The target is an SCP2 domain-containing protein from an unclassified Spirochaetota bacterium.

Target sequence: MKFKLLLYILGRKLIKKANSDAEFKKKVSEKNCVVQIKTADNKKGRYYTFSNGTVTSTGGIAQNPAVSLVWKDAKTAFDAMKSGKTMEALQNGSLKLEGDGATALWFAGIAKEAK

Starting nanobody, numbered sequentially along the chain: QVQLVESGGGLVQAGDSLRLSCAASGLTVRTSAMGWFRQAPGREREFVASILWFGLTEYGTDSVKGRFAISRDNAKNTMYLQMNSLKPEDTAVYYCAAIRFLRGSGVRNYWGQGTQVTVSS

Modelled complex:
């Protein structure tokens, strides 16, 4: 599925940049948390664990993340992520945030920097 | 007690430019998702442009992307939409929108009252 592949690739980029760029590793070290991206039915997802500057990426659904980015479904998520429709998705409920908004903002920033 | 106030609309001719402003109070534009939507008579409200936290911009169509530019001034807590090469099809009420993120689930949506943009041929 293209959605699961995007999440996997994001994890690889985060890990590679954290291991190769000291400035990025410093930013990653700011939080010890789990950030999850998933579908609302809990059938597809990936979570990223940040611990003392180390990043790991795990397929599946985390039990107690600091924040979840929850998409209505995988097709909607892939289309929105590919076409840059984040504001529209938040506005119409296709993307919801569950948990700590500040952690979501932090994650969005490091994810942008890692691409 | 969030308030979004649009200004800068008006009547212009095709090919002209306008700059819309959205002054915000009760929320911080730097840490919010901010955007513009528009609604022409008899049509549904459509997404025009957004500027997300950390400055990422999104545009609704390729036509808008080539002609409109969204920006913000965090010090003035204000978002802008620069609209160039205006066409009669751009005629609409333009609404400022903001999304604030909540602890737990969901988001809170806020809307301004709108500013009319009319483009004559």
């Amino acid at each position: 599925m293209k959605f699961k592949l995007l999440l996997y690739i994001l994890g690889r980029k985060l890990i590679k940049k954290a291991n190769s760029d000291a400035e990025f590793k410093k930013k990653v070290s700011e939080k010890n948390c789990v950030v999850q991206i998933k579908t609302a039915d809990n059938k597809k997802g990936r979570y990223y664990t940040f611990s003392n500057g180390t990043v790991t990426s795990t397929g599946g659904i985390a039990q107690n993340p600091a924040v979840s980015l929850v998409w209505k479904d995988a097709k909607t998520a892939f289309d929105a992520m590919k076409s840059g429709k984040t504001m529209e998705a938040l506005q119409n409920g296709s993307l919801k945030l569950e948990g700590d908004g500040a952690t979501a903002l932090w994650f969005a920033g490091i994810a942008k920097e890692a691409k | 007690q969030v308030q979004l106030v649009e200004s800068g609309g008006g009547l212009v001719q095709a090919g002209d430019s306008l700059r819309l402003s959205c002054a915000a109070s009760g929320l911080t534009v730097r840490t919010s998702a901010m955007g513009w939507f528009r609604q022409a008579p008899g049509r549904e409200r459509e997404f025009v442009a957004s500027i997300l936290w950390f400055g990422l911009t999104e545009y609704g169509t390729d036509s808008v992307k080539g002609r409109f530019a969204i920006s913000r001034d965090n010090a003035k807590n204000t978002m802008y939409l620069q609209m160039n090469s205006l066409k009669p099809e751009d005629t609409a009420v333009y609404y400022c929108a903001a999304i604030r993120f909540l602890r737990g689930s969901g988001v809170r949506n806020y809307w301004g009252q709108g500013t009319q943009v009319t483009v004559s041929s």

All structures and effects on binding described here are computed predictions, not measurements.

## Variant 1: R100E and R103T

This pair of CDR3 substitutions scores above the starting design and becomes the parent. Binder Arg103 forms a salt bridge with target Asp100, whereas threonine only brushes Asp100 and Ala102. Binder position 100 makes no persistent contact before or after. Binder Ser105 gains a main-chain hydrogen bond to target Gly101, so a better-seated loop may outweigh the lost salt bridge, though neither substitution can be credited alone.

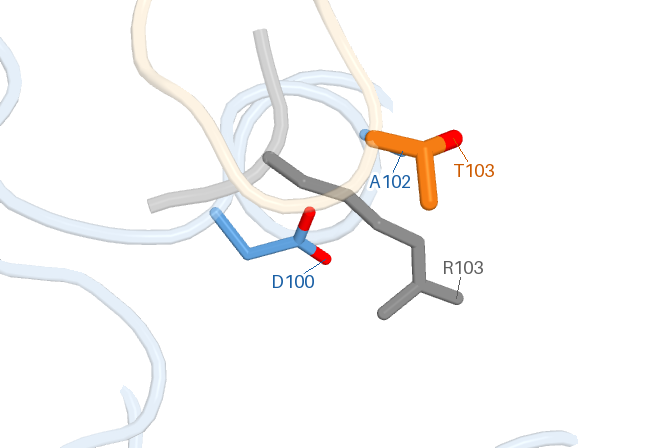
R103T beside target Asp100 and Ala102, with the old binder laid onto the new pose, the old side chain gray, the new one orange and target residues blue. The close-ups each come from a single predicted structure, whose polar contacts are dashed; the text goes by what most predictions agree on, which may be fewer bonds.

## Variant 2: G104K

Lysine at this CDR3 position comes out behind the parent in the prediction. The backbone of binder Gly104 hydrogen-bonds to target Asp100; lysine loses that bond and only grazes Gly99. Main-chain bonds from binder Leu102 to target Ala102 and from binder Ser105 to target Gly101 also go, suggesting that the loop needs glycine's conformational freedom.

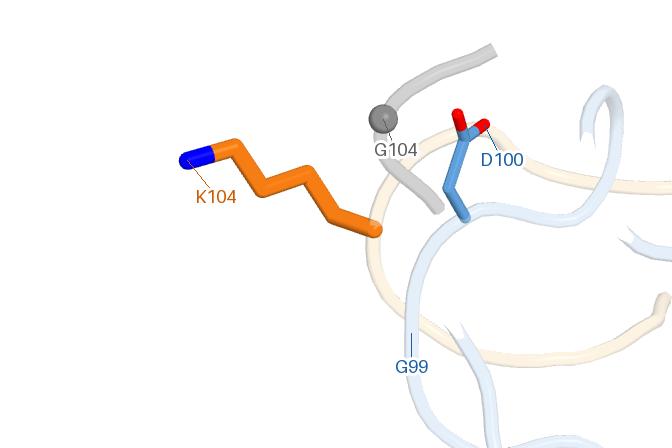
G104K with target Gly99 and Asp100.

## Variant 3: G35Y and Y59F

Together these score far below the parent, and the complex cannot be modelled with confidence. In the parent, Gly35 of CDR1 lies just within reach of target Met87, and Tyr59 of CDR2 bonds through its backbone to target Lys85. Phenylalanine could keep a backbone bond, so crowding by the new tyrosine is the likelier cause, though it is not tested alone.

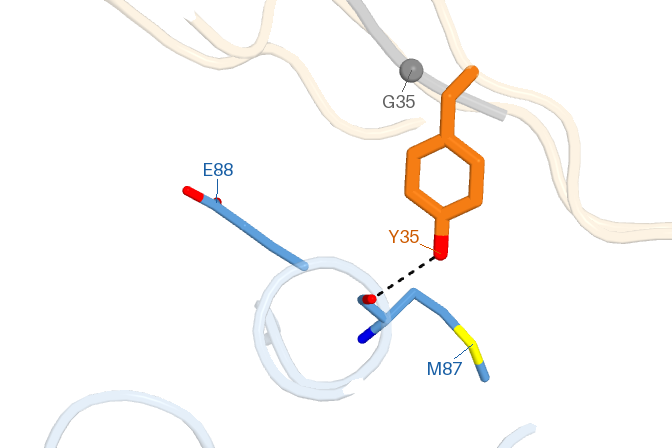
G35Y with target Met87 and Glu88.

## Variant 4: A97L

A97L, at the base of CDR3, comes out ahead in the prediction and is carried forward. Alanine scarcely reaches target Met87 and Gln91, while leucine rests against both, apparently filling spare room beside this helix. Binder Trp53 also picks up target Thr86. The gain comes despite binder Phe54 leaving target Ala108, and binder Tyr59 and Gly60 losing their backbone bonds to target Lys85.

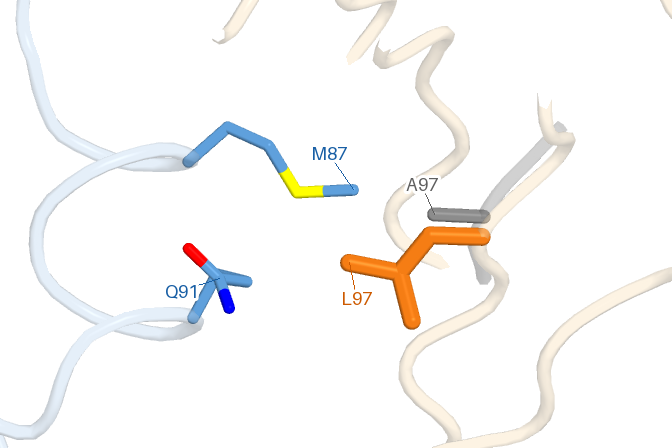
A97L with target Met87 and Gln91.

## Variant 5: A33V and E58Y

The variant with both substitutions falls far behind in the prediction, with no reliable placement on the target. Ala33 in CDR1 only skims target Met87. Glu58 in CDR2 does much more, lying against target Gly84, Lys85 and Thr86 and hydrogen-bonding to Thr86 and the backbone from Lys85 to Met87. Tyrosine is unlikely to reproduce that network, although valine may contribute to the loss.

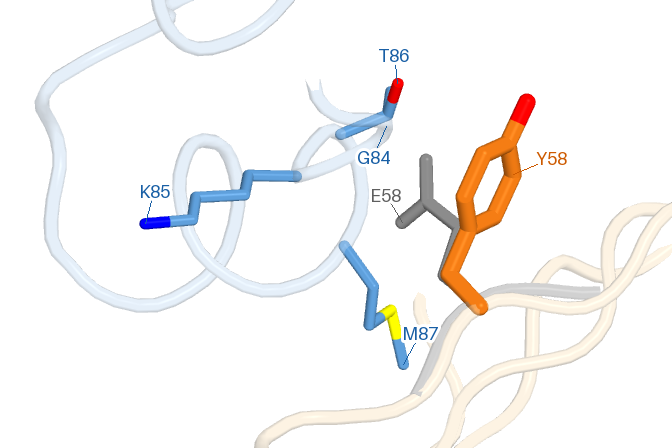
E58Y with target Gly84, Lys85, Thr86 and Met87, the variant laid onto the parent's pose.

## Variant 6: I99L and L102V

These two CDR3 substitutions score far below the parent. Leucine at 99 keeps isoleucine's contacts with target Met87 and Leu90. Valine at 102, however, loses the main-chain bonds to target Gly101 and Ala102, and binder Gly104 and Gly106 let go of target Asp100 and Gly99. A beta-branched residue may distort the loop, but the two substitutions are not separated.

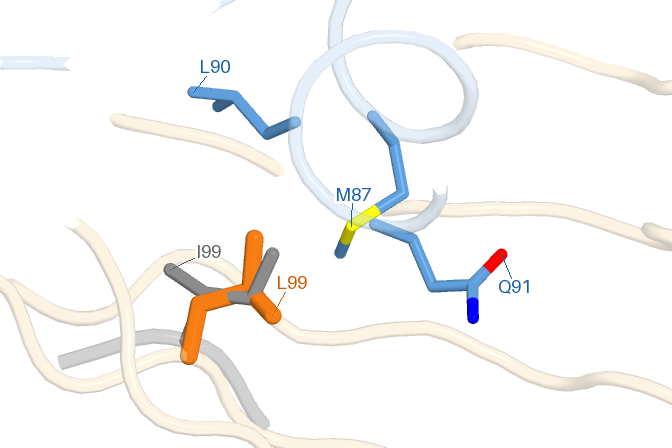
I99L with target Met87, Leu90 and Gln91.

## Variant 7: L52G and T103R

The prediction puts this combination far behind the parent. Leu52 in CDR2 covers target Thr86 and Met87; glycine gives up both, probably leaving a hollow. Arginine returns to binder position 103 without regaining its salt bridge to target Asp100. CDR3 also loses backbone bonds to target Asp100 and Ala102, so the cost may be shared.

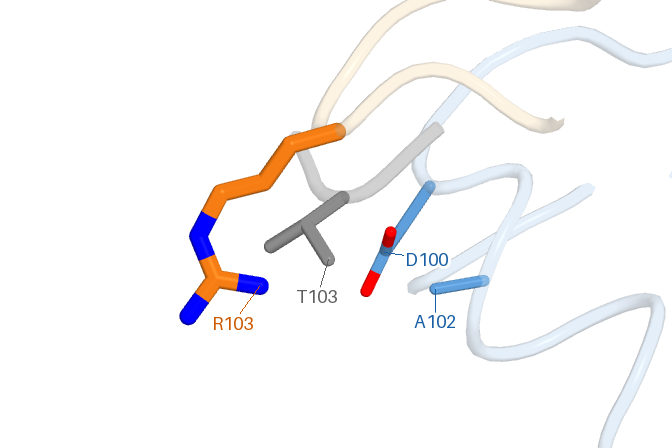
T103R with target Asp100 and Ala102.

## Variant 8: G104H

G104H scores below the parent. Like lysine, histidine loses the backbone bond to target Asp100 and makes only glancing contact with Gly99. No other contact changes, which points to a local problem in this turn of CDR3.

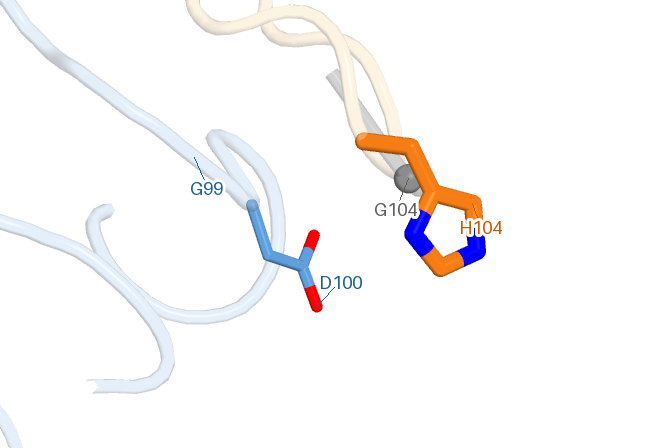
G104H with target Gly99 and Asp100.

## Variant 9: F54Q and T103D

With these substitutions the design comes out far behind in the prediction. Phe54 in CDR2 lies against the target helix at Gly109 and Lys112, whereas glutamine finds no lasting contact, and binder Leu52 and Trp53 slip off target Thr86. Aspartate at binder position 103 loses threonine's light contacts. Lost hydrophobic cover and repulsion from target Asp100 are both plausible causes.

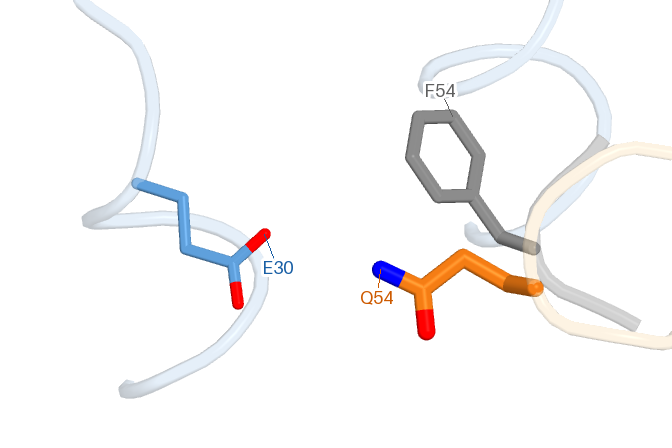
F54Q with target Glu30, the old binder laid onto the new pose.

## Variant 10: G104I

Isoleucine here scores below the parent. The backbone bond to target Asp100 disappears again, along with the bond from binder Leu102 to target Ala102. Charged, aromatic and aliphatic replacements all give the same outcome, so what seems to matter at binder position 104 is having no side chain.

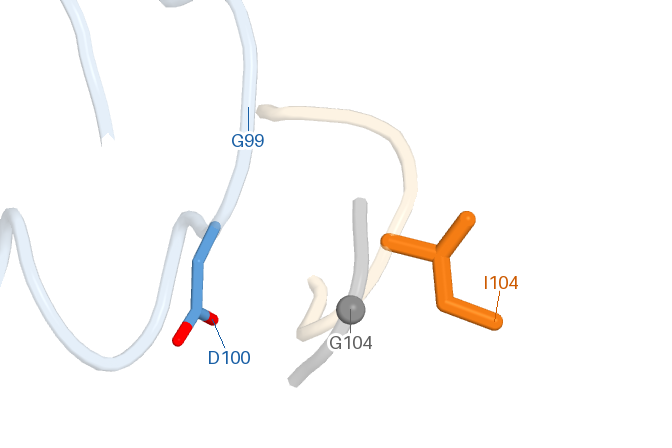
G104I with target Gly99 and Asp100.

## Variant 11: L52Y

L52Y scores about level with the parent, which is retained. Tyrosine trades leucine's packing against target Thr86 and Met87 for a hydrogen bond to Thr86 and contact with Leu105. Binder Phe54 and Leu56 gain contacts along the target helix, while Trp53 loses target Thr86 and Ala108. The exchanges appear to cancel.

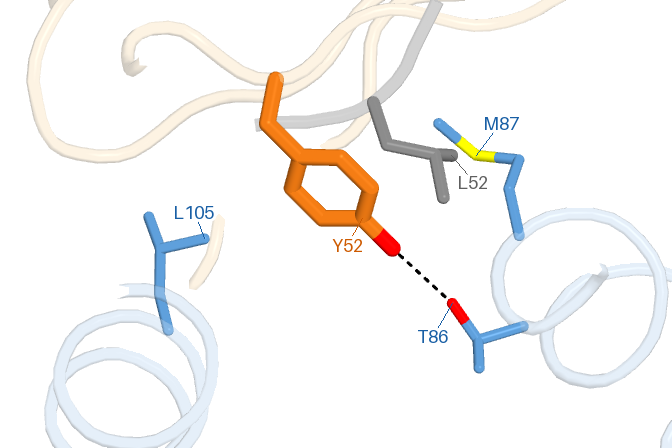
L52Y with target Thr86, Met87 and Leu105.

## Variant 12: A33N and G106F

This pair scores far below the parent, and its binding position is too uncertain to interpret. In the parent, binder Ala33 sits at the edge of target Met87, and Gly106 of CDR3 forms a main-chain bond with target Gly99. Both substitutions enlarge a small residue close to the target, and either could be responsible.

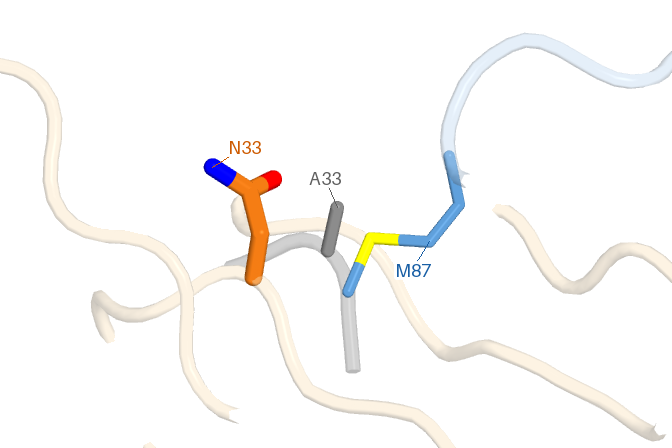
A33N with target Met87.

## Variant 13: F54Y and G106H

Combined, these come out far behind in the prediction. Tyrosine at binder position 54 stays against target Gly109 and makes a backbone hydrogen bond with Lys112. Histidine at 106 loses the bond to target Gly99, and binder Phe101 and Leu102 both detach from target Gly101. The disruption lies mostly in CDR3, casting suspicion on G106H.

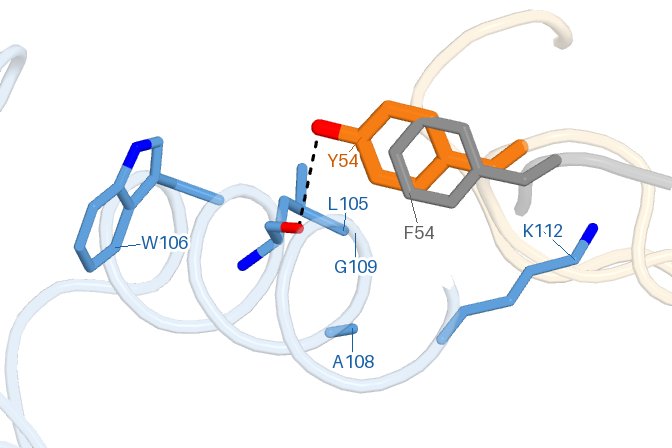
F54Y with target Leu105, Trp106, Ala108, Gly109 and Lys112.

## Variant 14: G106Q and V107S

These neighbouring CDR3 substitutions score far below the parent. Glutamine gives up the main-chain bond to target Gly99, and serine loses valine's hydrophobic contact with Leu97 on a target strand. Binder Phe101 and Leu102 again part from target Gly101, this time with Phe54 unaltered.

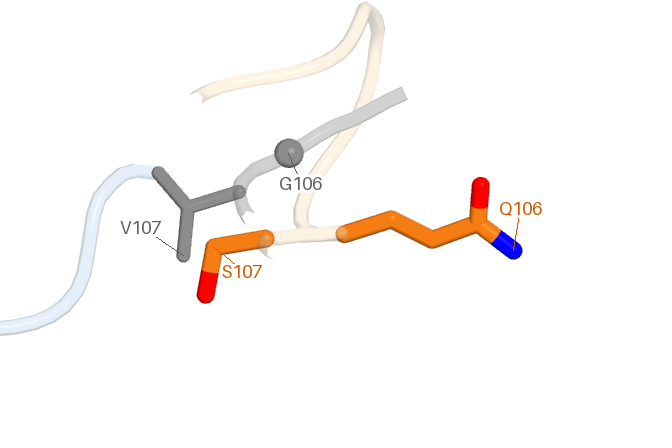
G106Q and V107S, with the old binder laid onto the new pose and no target residue near enough to draw.

## Variant 15: F54I and G106Y

The prediction places this variant far behind the parent. Isoleucine at binder position 54 still meets the target helix, at Ala108 and Lys112. Tyrosine at 106 loses target Gly99, and the same contacts with target Gly101 vanish. Gly106 is never replaced alone, but this recurring pattern suggests that it holds CDR3 in register.

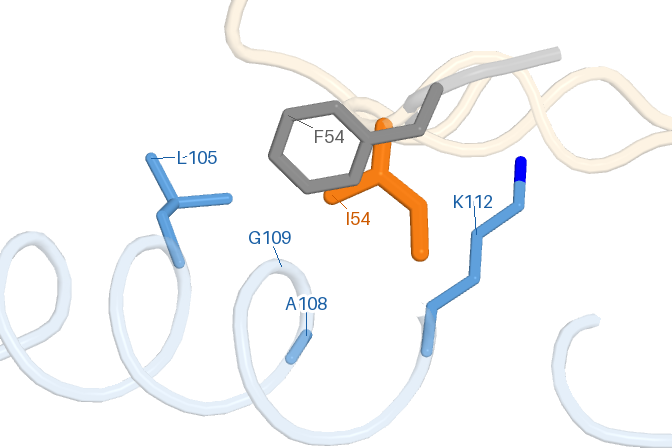
F54I with target Leu105, Ala108, Gly109 and Lys112.

## Variant 16: I99Y and N109F

This CDR3 pair scores above the parent and replaces it. Tyrosine keeps isoleucine's contacts with target Met87 and Leu90 and adds a hydrogen bond to the Met87 backbone. Binder Asn109, which bonded to target Gln91 in the starting design, has no stable contact in the parent; phenylalanine settles against Leu90 and Gln91. Both rings plausibly help cover this helix. Meanwhile binder Leu52 and Trp53 leave target Thr86, and Leu52 and Phe54 gain target Leu105.

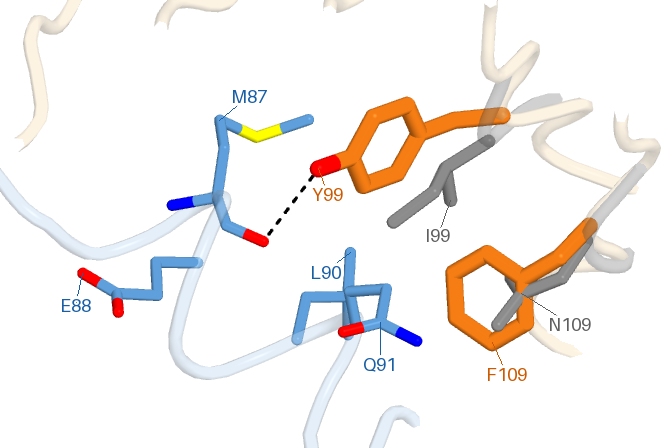
I99Y and N109F with target Met87, Glu88, Leu90 and Gln91.

## Variant 17: S50H and L102S

S50H with L102S comes out far behind in the prediction. Histidine in CDR2 still touches target Met87, and serine in CDR3 keeps the main-chain bond to target Gly101, so their own contacts do not explain the drop. Elsewhere, binder Glu58 loses contact with target Lys85 and its bond to the Thr86 backbone, and binder Phe54 leaves target Leu105. The larger histidine may be displacing CDR2.

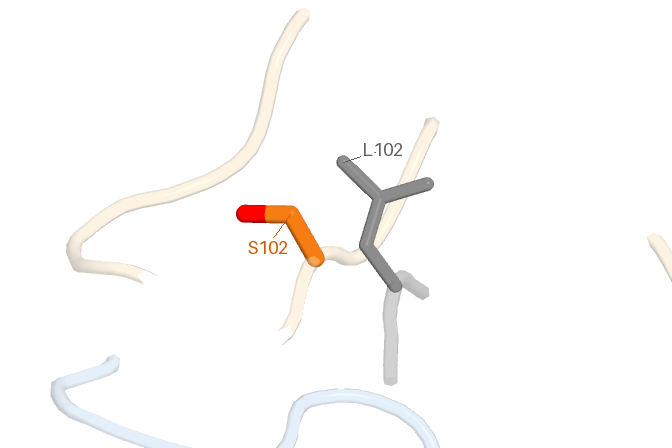
L102S, with no target residue near enough to draw.

## The final design and what the target wants

The best design overall is variant 16, which carries A97L, I99Y, R100E, R103T and N109F. It scores far above the starting nanobody, and its interface is predicted with confidence.

Final sequence: QVQLVESGGGLVQAGDSLRLSCAASGLTVRTSAMGWFRQAPGREREFVASILWFGLTEYGTDSVKGRFAISRDNAKNTMYLQMNSLKPEDTAVYYCLAYEFLTGSGVRFYWGQGTQVTVSS

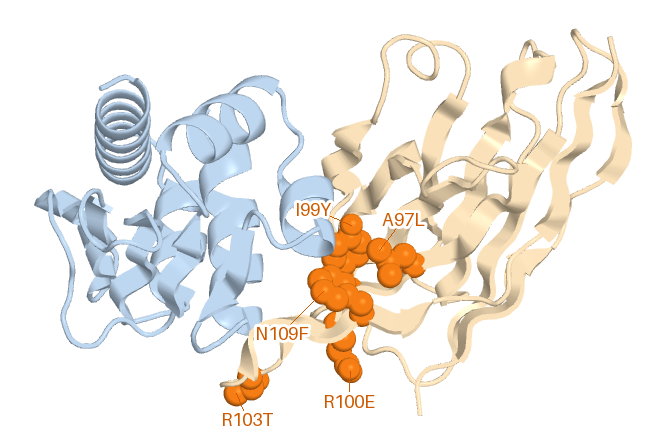
The whole final complex, with the target pale blue, the binder pale orange and side chains that differ from the start as orange spheres.

The predictions favor generous hydrophobic cover of target Met87, Leu90 and Gln91, supplied by binder Leu97, Tyr99, Phe101 and Phe109 alongside framework Phe37 and Trp111. Binder Val107 extends this cover to target Leu97. Binder Leu52, Trp53, Phe54 and Leu56 lie along the target helix from Leu105 to Lys112, and large nonpolar or aromatic residues seem to suit this patch, with tyrosine tolerated at 52.

The favored polar contacts mostly involve main chain. Binder Glu58 bonds to target Thr86 and the backbone of Thr86 and Met87, while the CDR3 backbone follows target Gly99, Asp100 and Gly101. That arrangement does best with glycine at binder position 104 and probably 106, and it needs no salt bridge to Asp100.

The clearest thing to avoid is a side chain at binder position 104. On the weaker evidence of paired substitutions, the predictions also disfavor enlarging binder Ala33, Gly35, Ser50 or Gly106, replacing Glu58 or Leu102, and removing hydrophobic bulk at 52, 54 or 107.